# Editing a nanobody against a sigma-70 region 4 protein

The target was the RNA polymerase sigma-70 region 4 domain-containing protein from Solibaculum mannosilyticum.

Target sequence: MTAKEYLSRYLVAKREIDILLDQRQQLWEMMTKVTPTLQADRVQGGKPGKTEEIRAMYSDLENEIFERYKKMADLMLEVKHAIYGVQNDAQRRVLEYRYINGMTFEKIAVKTDYSWRQVCRIHGKALQKIKMS

Starting nanobody, numbered sequentially along the chain: QVQLVETGGGLVQAGGSLRLSCAASGNIFIKYTMGWFRQAPGKQRELVAAIMMMDPPQYADSVKGRFTISRDNTKGSVYLQMNSLKPEDTAVYYCAARPIGSPFGDYDYWGRGTQVTVSS

Modelled complex:
Amino acid sequence: MTAKEYLSRYLVAKREIDILLDQRQQLWEMMTKVTPTLQADRVQGGKPGKTEEIRAMYSDLENEIFERYKKMADLMLEVKHAIYGVQNDAQRRVLEYRYINGMTFEKIAVKTDYSWRQVCRIHGKALQKIKMS
Amino acid sequence: QVQLVETGGGLVQAGGSLRLSCAASGNIFIKYTMGWFRQAPGKQRELVAAIMMMDPPQYADSVKGRFTISRDNTKGSVYLQMNSLKPEDTAVYYCAARPIGSPFGDYDYWGRGTQVTVSS
């Protein structure tokens, strides 16, 4: 695993949760809006109807999101710990903006008043200082 | 044993605002989805808003854009900010809690409710 891949784990996890939140919203809308099909599908002999399947999907997704939030919180702490091990202030700040705040290099350049090329150079040197455990 | 206590209800003119508060006892708050329900006379109780964690809340279509649910896990409190109130928002409002991952709609704990009345 590269240092870049190691540091990216927090924001990747956050992005994956966003996808699941969109799916949860879609299921919410299906369950809370009255439609004849969903209501008519409530009782089927011996197996759940479509309404009960959607409700089960929602509950399962709720559990998955909760577990992923816990994992994301652990990843944030691991990534911040690795970044805070970098001694150079400029290097550490660029890594925080990139891998915690999710900024593009262009936005980091504006934020730090560095050129884009300086940000890329600082970033490359910063990655060499990362200790992965 | 979870206890939920609502406050902040009252009489308000159409177009006005109210903020409901729900104090939850105990340390169960993190593992529960919190919701606000309302029940107008002669109508079924309806889910108005729900919030699982600090993630985006979910709303009934009738209140979307006007109501905002939020939670403060350190205080154990849930809030419902109600703006642009209409006479049809008149109801008893209930705070409720269900375990994350429990069957949708099956809320285990309920407050006693707080009356909201919106005059025309």

All structures and binding changes described here were predicted by computation, and none was measured.

## Round 1: D55G + R98K

With D55G + R98K in place, the binder was predicted to outperform the starting nanobody, and it became the working design. In CDR2, Asp55 had formed a salt bridge with target Arg24 and leaned on target Leu21 and Tyr69. Glycine gave up nearly all of this, while binder Met54 reached that tyrosine. In CDR3, Lys98 kept arginine's salt bridge to target Glu62. Neither edit could be credited alone.

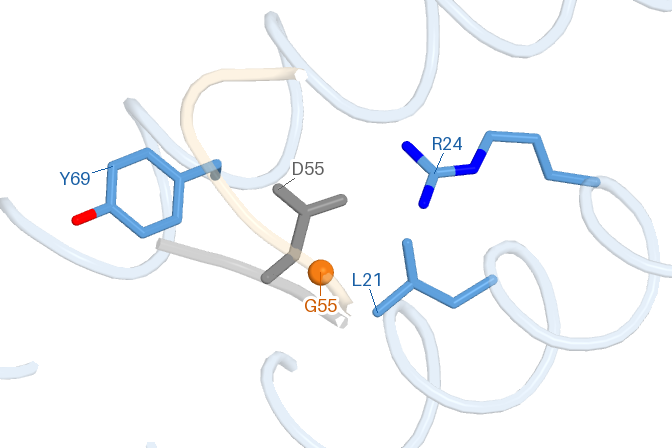
D55G near target Leu21, Arg24 and Tyr69, with the old residue in gray, the new in orange and the target's residues in blue. Here and below, any dashes link polar atoms that lie close in one sampled model; the description keeps to bonds found in a majority of the models.

## Round 2: Y59D + P99L

The Y59D + P99L form was modelled to grip the target less tightly than the working design. Binder residue 59 kept its backbone hydrogen bond to target Trp28, and replacing binder Pro99 removed only a glancing touch on target Glu62. The contacts did not explain the loss.

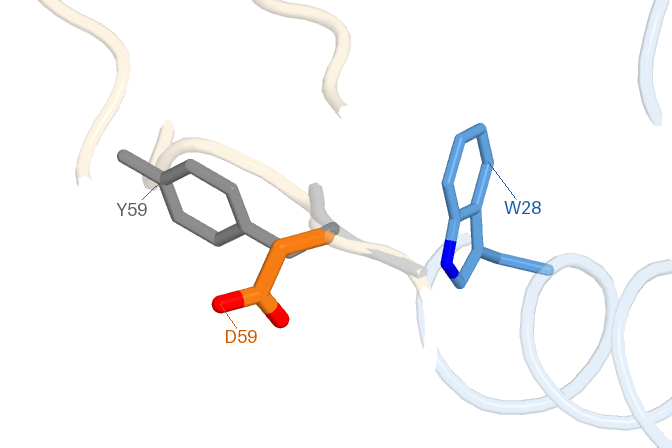
Y59D beside target Trp28.

## Round 3: M53T + Q58W

Next came M53T + Q58W, which hurt predicted binding badly and left no reliable model of the complex. Binder Met53 had rested on target Tyr69. Binder Gln58 had fitted among target Arg24, Trp28 and Tyr58, hydrogen-bonding to that tyrosine and to target Gln25. A bulky indole probably could not reproduce this arrangement, though shortening residue 53 may also have mattered.

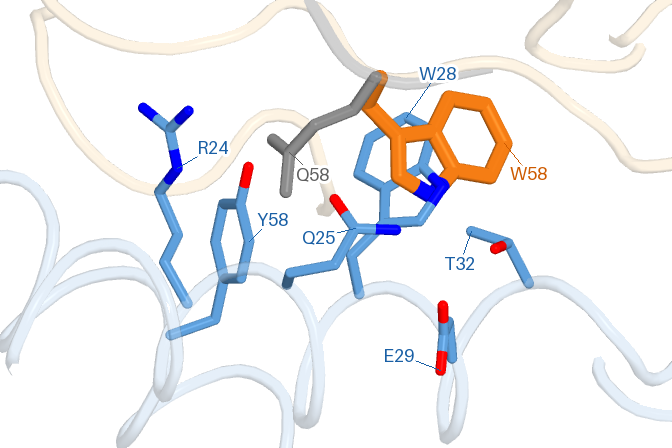
Q58W laid onto the earlier design's pose, near target Arg24, Gln25, Trp28 and Tyr58.

## Round 4: T33S + A50K

T33S + A50K gave a far looser predicted binder than the working design. In CDR1, Ser33 lost threonine's hydrogen bond to target Glu62. In CDR2, Lys50 stayed against target Trp28 and added a salt bridge to target Glu62 and a hydrogen bond to target Tyr58. Those gains may not have repaid the cost of confining a long, charged side chain where alanine had been.

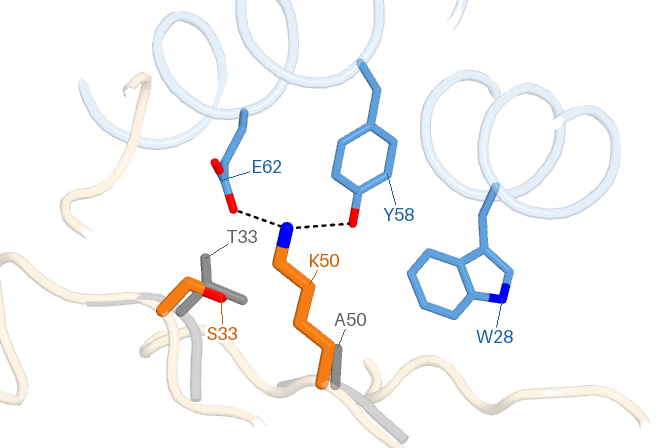
A50K and T33S with target Trp28, Tyr58 and Glu62.

## Round 5: A50V + G55S

Incorporating A50V + G55S boosted predicted affinity, and both edits were carried forward. Binder Val50 offered target Trp28 more nonpolar surface than alanine had. Binder Ser55 hydrogen-bonded to target Arg24 and met target Tyr69, where glycine had contributed little. Nearby, binder Met53 and Pro56 regained target Phe66 and Leu21, respectively, suggesting that the pair seated CDR2 more snugly.

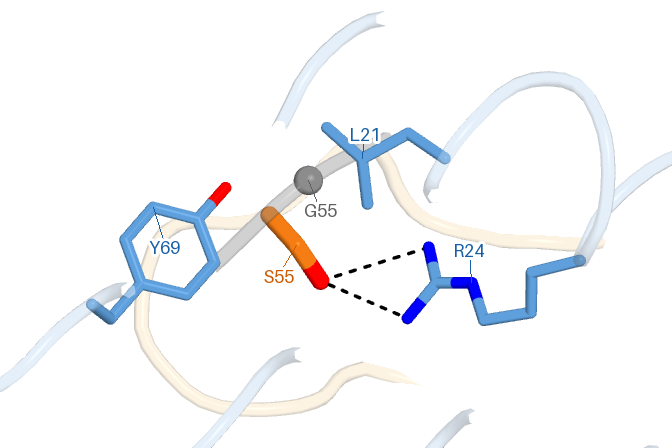
G55S with target Leu21, Arg24 and Tyr69.

## Round 6: G101F + F104L

The consequence of G101F + F104L was greatly weakened predicted binding, and the binder could not be placed with confidence. In CDR3, the Gly101 backbone had hydrogen-bonded to target Glu62, while Phe104 lay against target Trp28, Met31, Arg55 and Tyr58. Adding a ring at 101 may have distorted the loop, and removing one at 104 may have loosened its anchor.

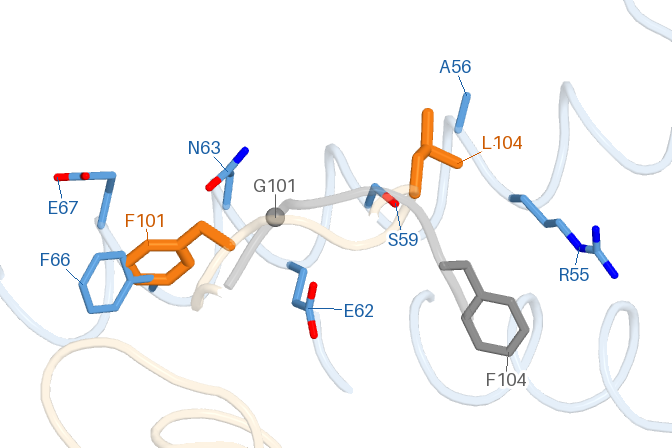
F104L and G101F laid onto the earlier design's pose, near target Arg55, Ser59, Glu62 and Phe66.

## Round 7: I100L + F104L

With I100L + F104L, the binder was predicted to fall far short of the working design. Binder Leu100 kept isoleucine's contacts with target Glu62 and Phe66. Binder Leu104 held target Trp28 and Met31 but lost target Arg55, Tyr58 and a backbone hydrogen bond to target Ser59. That made the missing phenyl ring the likelier cause.

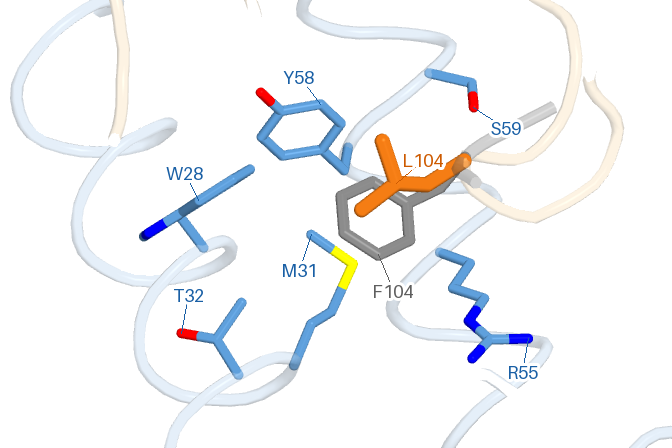
F104L among target Trp28, Met31, Arg55 and Tyr58.

## Round 8: M52H + Y59L + G101Y + S102N

The M52H + Y59L + G101Y + S102N form was expected to hold the target much less tightly, and its placement was uncertain. Binder Met52 had lain against target Glu62 and Ile65. Binder Tyr59, Gly101 and Ser102 had made backbone hydrogen bonds to target Trp28, Glu62 and Ser59, respectively. Such bonds depend on loop shape, which the new side chains may have disturbed, but no single edit could be blamed.

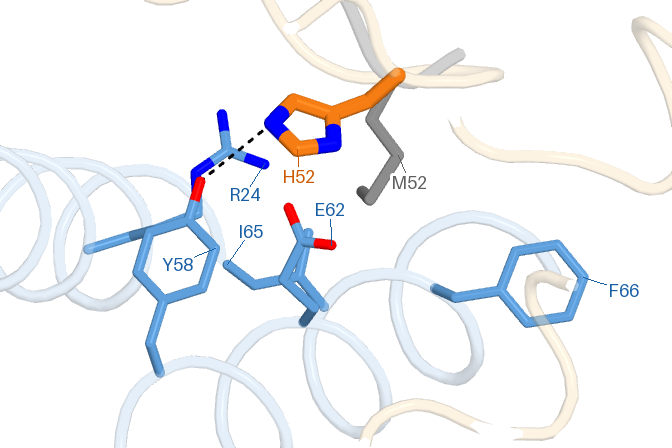
M52H near target Arg24, Glu62, Ile65 and Phe66.

## Round 9: K31E + T33I + M53W + I100V

Then came K31E + T33I + M53W + I100V, which helped predicted binding and entered the working design. In CDR1, Glu31 reached target Phe66, whereas lysine had had no stable partner, and Ile33 traded a hydrogen bond to target Glu62 for packing against it. Binder Trp53 covered target Phe66 and Tyr69, as methionine had, and extended to target Lys70. Binder Val100 added target Asn63 to isoleucine's contacts. Fuller coverage of this partly aromatic helix face plausibly explained the gain, which belonged to the edits jointly.

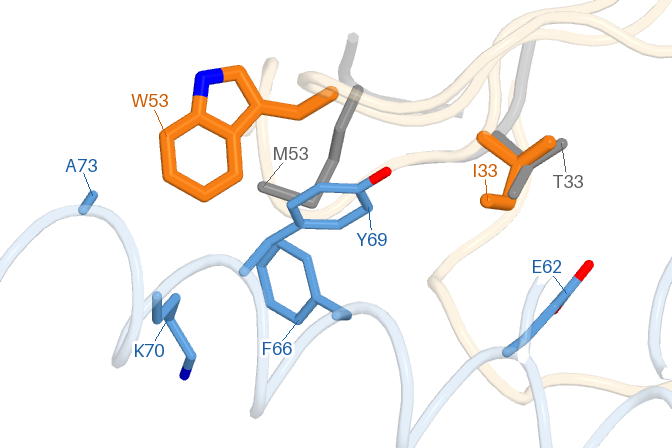
M53W and T33I with target Glu62, Phe66, Tyr69 and Lys70.

## Round 10: M54A + F104P

M54A + F104P produced a looser predicted binder than the new working design. Binder Ala54 still touched target Tyr69. Binder Pro104 kept target Met31, Arg55 and Tyr58 and gained a backbone hydrogen bond to that arginine, but lost target Trp28. New framework contacts with target Thr37 and Leu38 apparently did not make up for the smaller side chains.

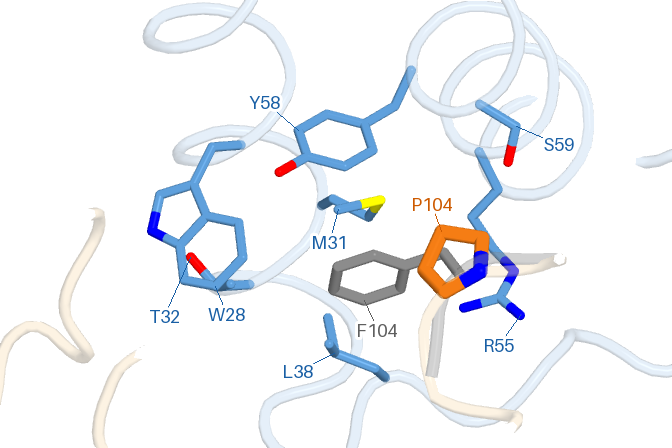
F104P with target Trp28, Met31, Leu38, Arg55 and Tyr58.

## Round 11: Q58N + V100I

Introducing Q58N + V100I reduced computed affinity. Binder Ile100 touched the same residues as valine. Binder Asn58 stayed against target Trp28 but lost the hydrogen bonds to target Arg24, Gln25 and Tyr58. With one methylene fewer, the amide probably could no longer reach its partners.

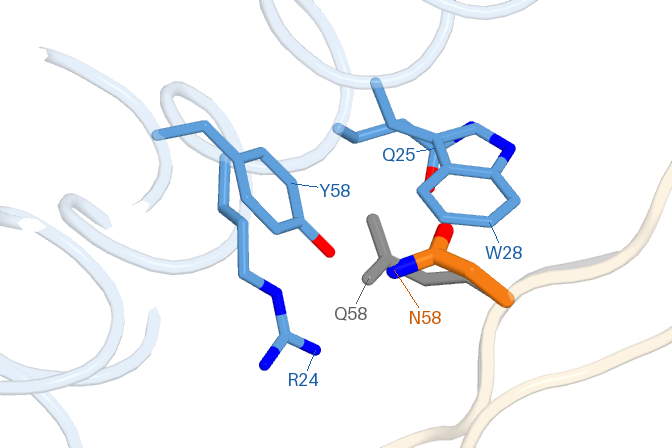
Q58N with target Arg24, Gln25, Trp28 and Tyr58.

## Round 12: M54A + P56K

M54A + P56K resulted in sharply weakened predicted binding. This time binder Ala54 lost target Tyr69. Binder Lys56 kept the backbone hydrogen bond to target Arg24 but exchanged packing on target Leu21 for a salt bridge to target Asp22. Binder Trp53 also slipped off target Lys70, hinting that proline's rigidity had helped to hold CDR2 in shape.

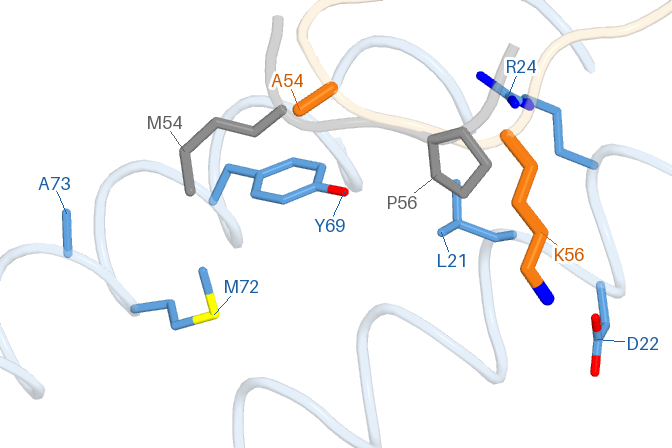
P56K and M54A with target Leu21, Asp22, Arg24 and Tyr69.

## Round 13: K98R + V100P

Carrying K98R + V100P, the binder underperformed the working design in the prediction. Binder Arg98 preserved the salt bridge to target Glu62. Binder Pro100 retained target Phe66 but lost target Glu62 and Asn63, and binder Met52 also left that glutamate. The thinner packing seemed the likelier cause, though the return to arginine could not be excluded.

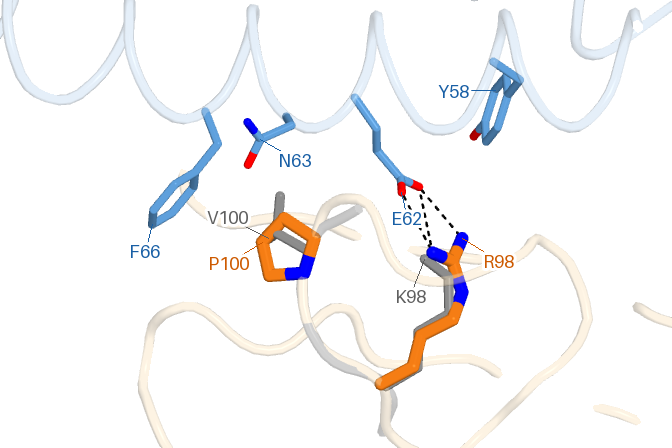
V100P and K98R with target Glu62, Asn63 and Phe66.

## Round 14: M52L + S55K

The M52L + S55K form had a much weaker modelled grip. Binder Leu52 lay against target Arg24 instead of methionine's partners, target Glu62 and Phe66. Binder Lys55 lost serine's hydrogen bond to that arginine and only grazed target Leu21 and Tyr69. A long, positive side chain was probably ill suited beside an arginine, and branched leucine may have lacked methionine's reach.

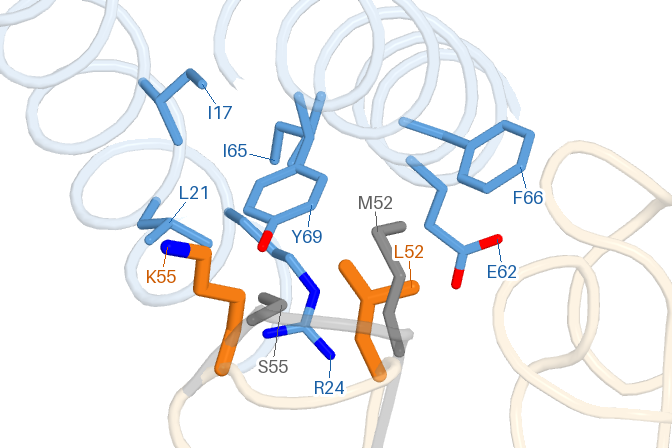
M52L and S55K with target Leu21, Arg24, Glu62, Phe66 and Tyr69.

## Round 15: I33K + P56F

The next pair, I33K + P56F, hurt predicted binding severely. Binder Lys33 added a salt bridge to target Glu62 but brought its positive charge close to target Arg24. Binder Phe56 kept proline's contacts and added target Tyr69, yet binder Ser55 lost its hydrogen bond and binder Met52 and Trp53 lost some packing. Charge repulsion and a displaced CDR2 were both plausible causes.

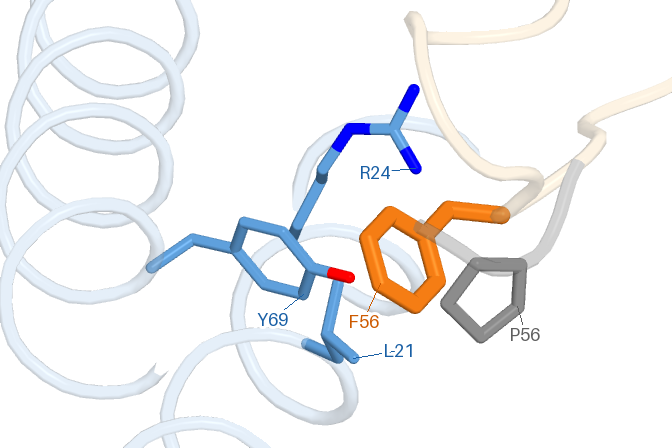
P56F with target Leu21, Arg24 and Tyr69.

## Round 16: I33A + V50F + W53E + G101N

I33A + V50F + W53E + G101N yielded a far looser predicted binder, with no dependable bound geometry. The edits shrank binder Ile33, which had met target Glu62, and enlarged binder Val50 beside target Trp28. They also replaced the indole facing target Phe66 and Tyr69 with a carboxylate and removed a flexible CDR3 glycine. Any of these could have spoiled the fit.

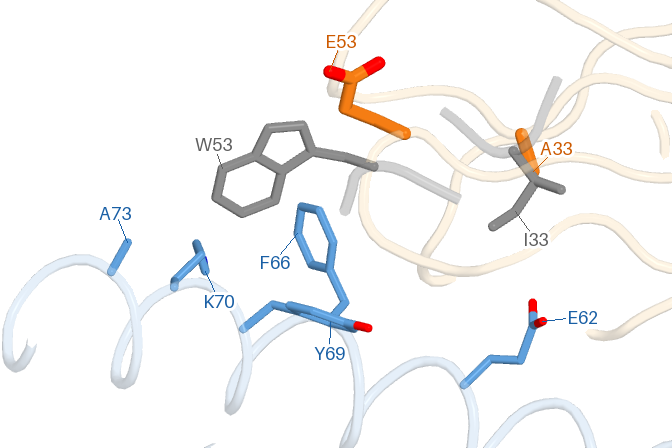
W53E and I33A near target Glu62, Phe66, Tyr69 and Lys70.

## Round 17: S55W + Q58Y

Incorporating S55W + Q58Y cut expected affinity steeply, and no trustworthy pose emerged. Binder Ser55 and Gln58 had both hydrogen-bonded to target Arg24, with the glutamine also engaging target Gln25 and Tyr58. Large aromatic rings probably crowded this polar network.

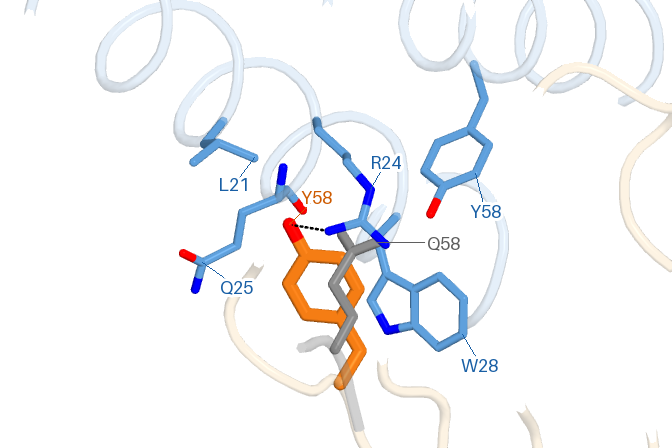
Q58Y near target Arg24, Gln25, Trp28 and Tyr58.

## Round 18: S55N + F104Y

The consequence of S55N + F104Y was much weaker computed binding. Binder Asn55 hydrogen-bonded to target Tyr69 instead of target Arg24, and binder Met52 and Trp53 shed contacts. Binder Tyr104 lost target Trp28 despite gaining a backbone hydrogen bond to target Ser59. Its added hydroxyl may have shifted the ring, but the two edits' effects could not be separated.

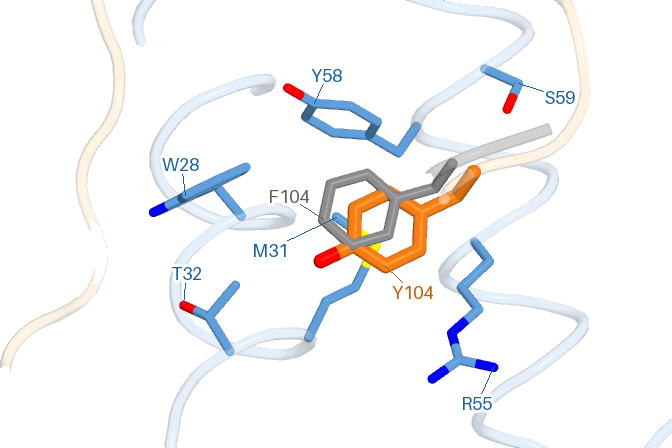
F104Y among target Trp28, Met31, Arg55, Tyr58 and Ser59.

## The final design and what the target wants

The working design from round 9 was the best overall, with far better predicted binding than the start and a confidently modelled interface. It carried K31E + T33I + A50V + M53W + D55S + R98K + I100V.

Final sequence: QVQLVETGGGLVQAGGSLRLSCAASGNIFIEYIMGWFRQAPGKQRELVAVIMWMSPPQYADSVKGRFTISRDNTKGSVYLQMNSLKPEDTAVYYCAAKPVGSPFGDYDYWGRGTQVTVSS

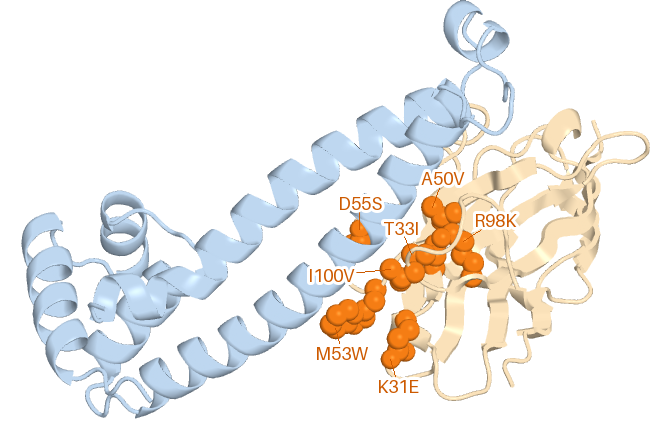
The whole final complex, with the target in pale blue, the binder in pale orange and the side chains that differ from the start as orange spheres.

Because edits always came in groups, the preferences at single positions were inferred. The predictions favored nonpolar cover for the target's helical aromatics. Binder Leu47, Val50 and Phe104 surrounded target Trp28, and every variant replacing that phenylalanine fared worse. Over target Phe66 and Tyr69, the favored binder residues were a broad aromatic at 53, methionines at 52 and 54, and a compact valine at 100.

Near target Arg24, the predictions favored a small hydrogen-bonding serine at binder position 55, proline at 56 and glutamine's full reach at 58. Around target Glu62, they favored binder Ile33 for packing, Lys98 for charge pairing and Gly101 for its backbone hydrogen bond.

They argued against bulk at binder positions 55 and 101, rings or a shorter amide at 58, and lysine at 33, 50 or 56. Each of those lysines made a new salt bridge in a design predicted to bind far worse, so the predictions favored preserving close packing and existing hydrogen bonds over adding charge pairs.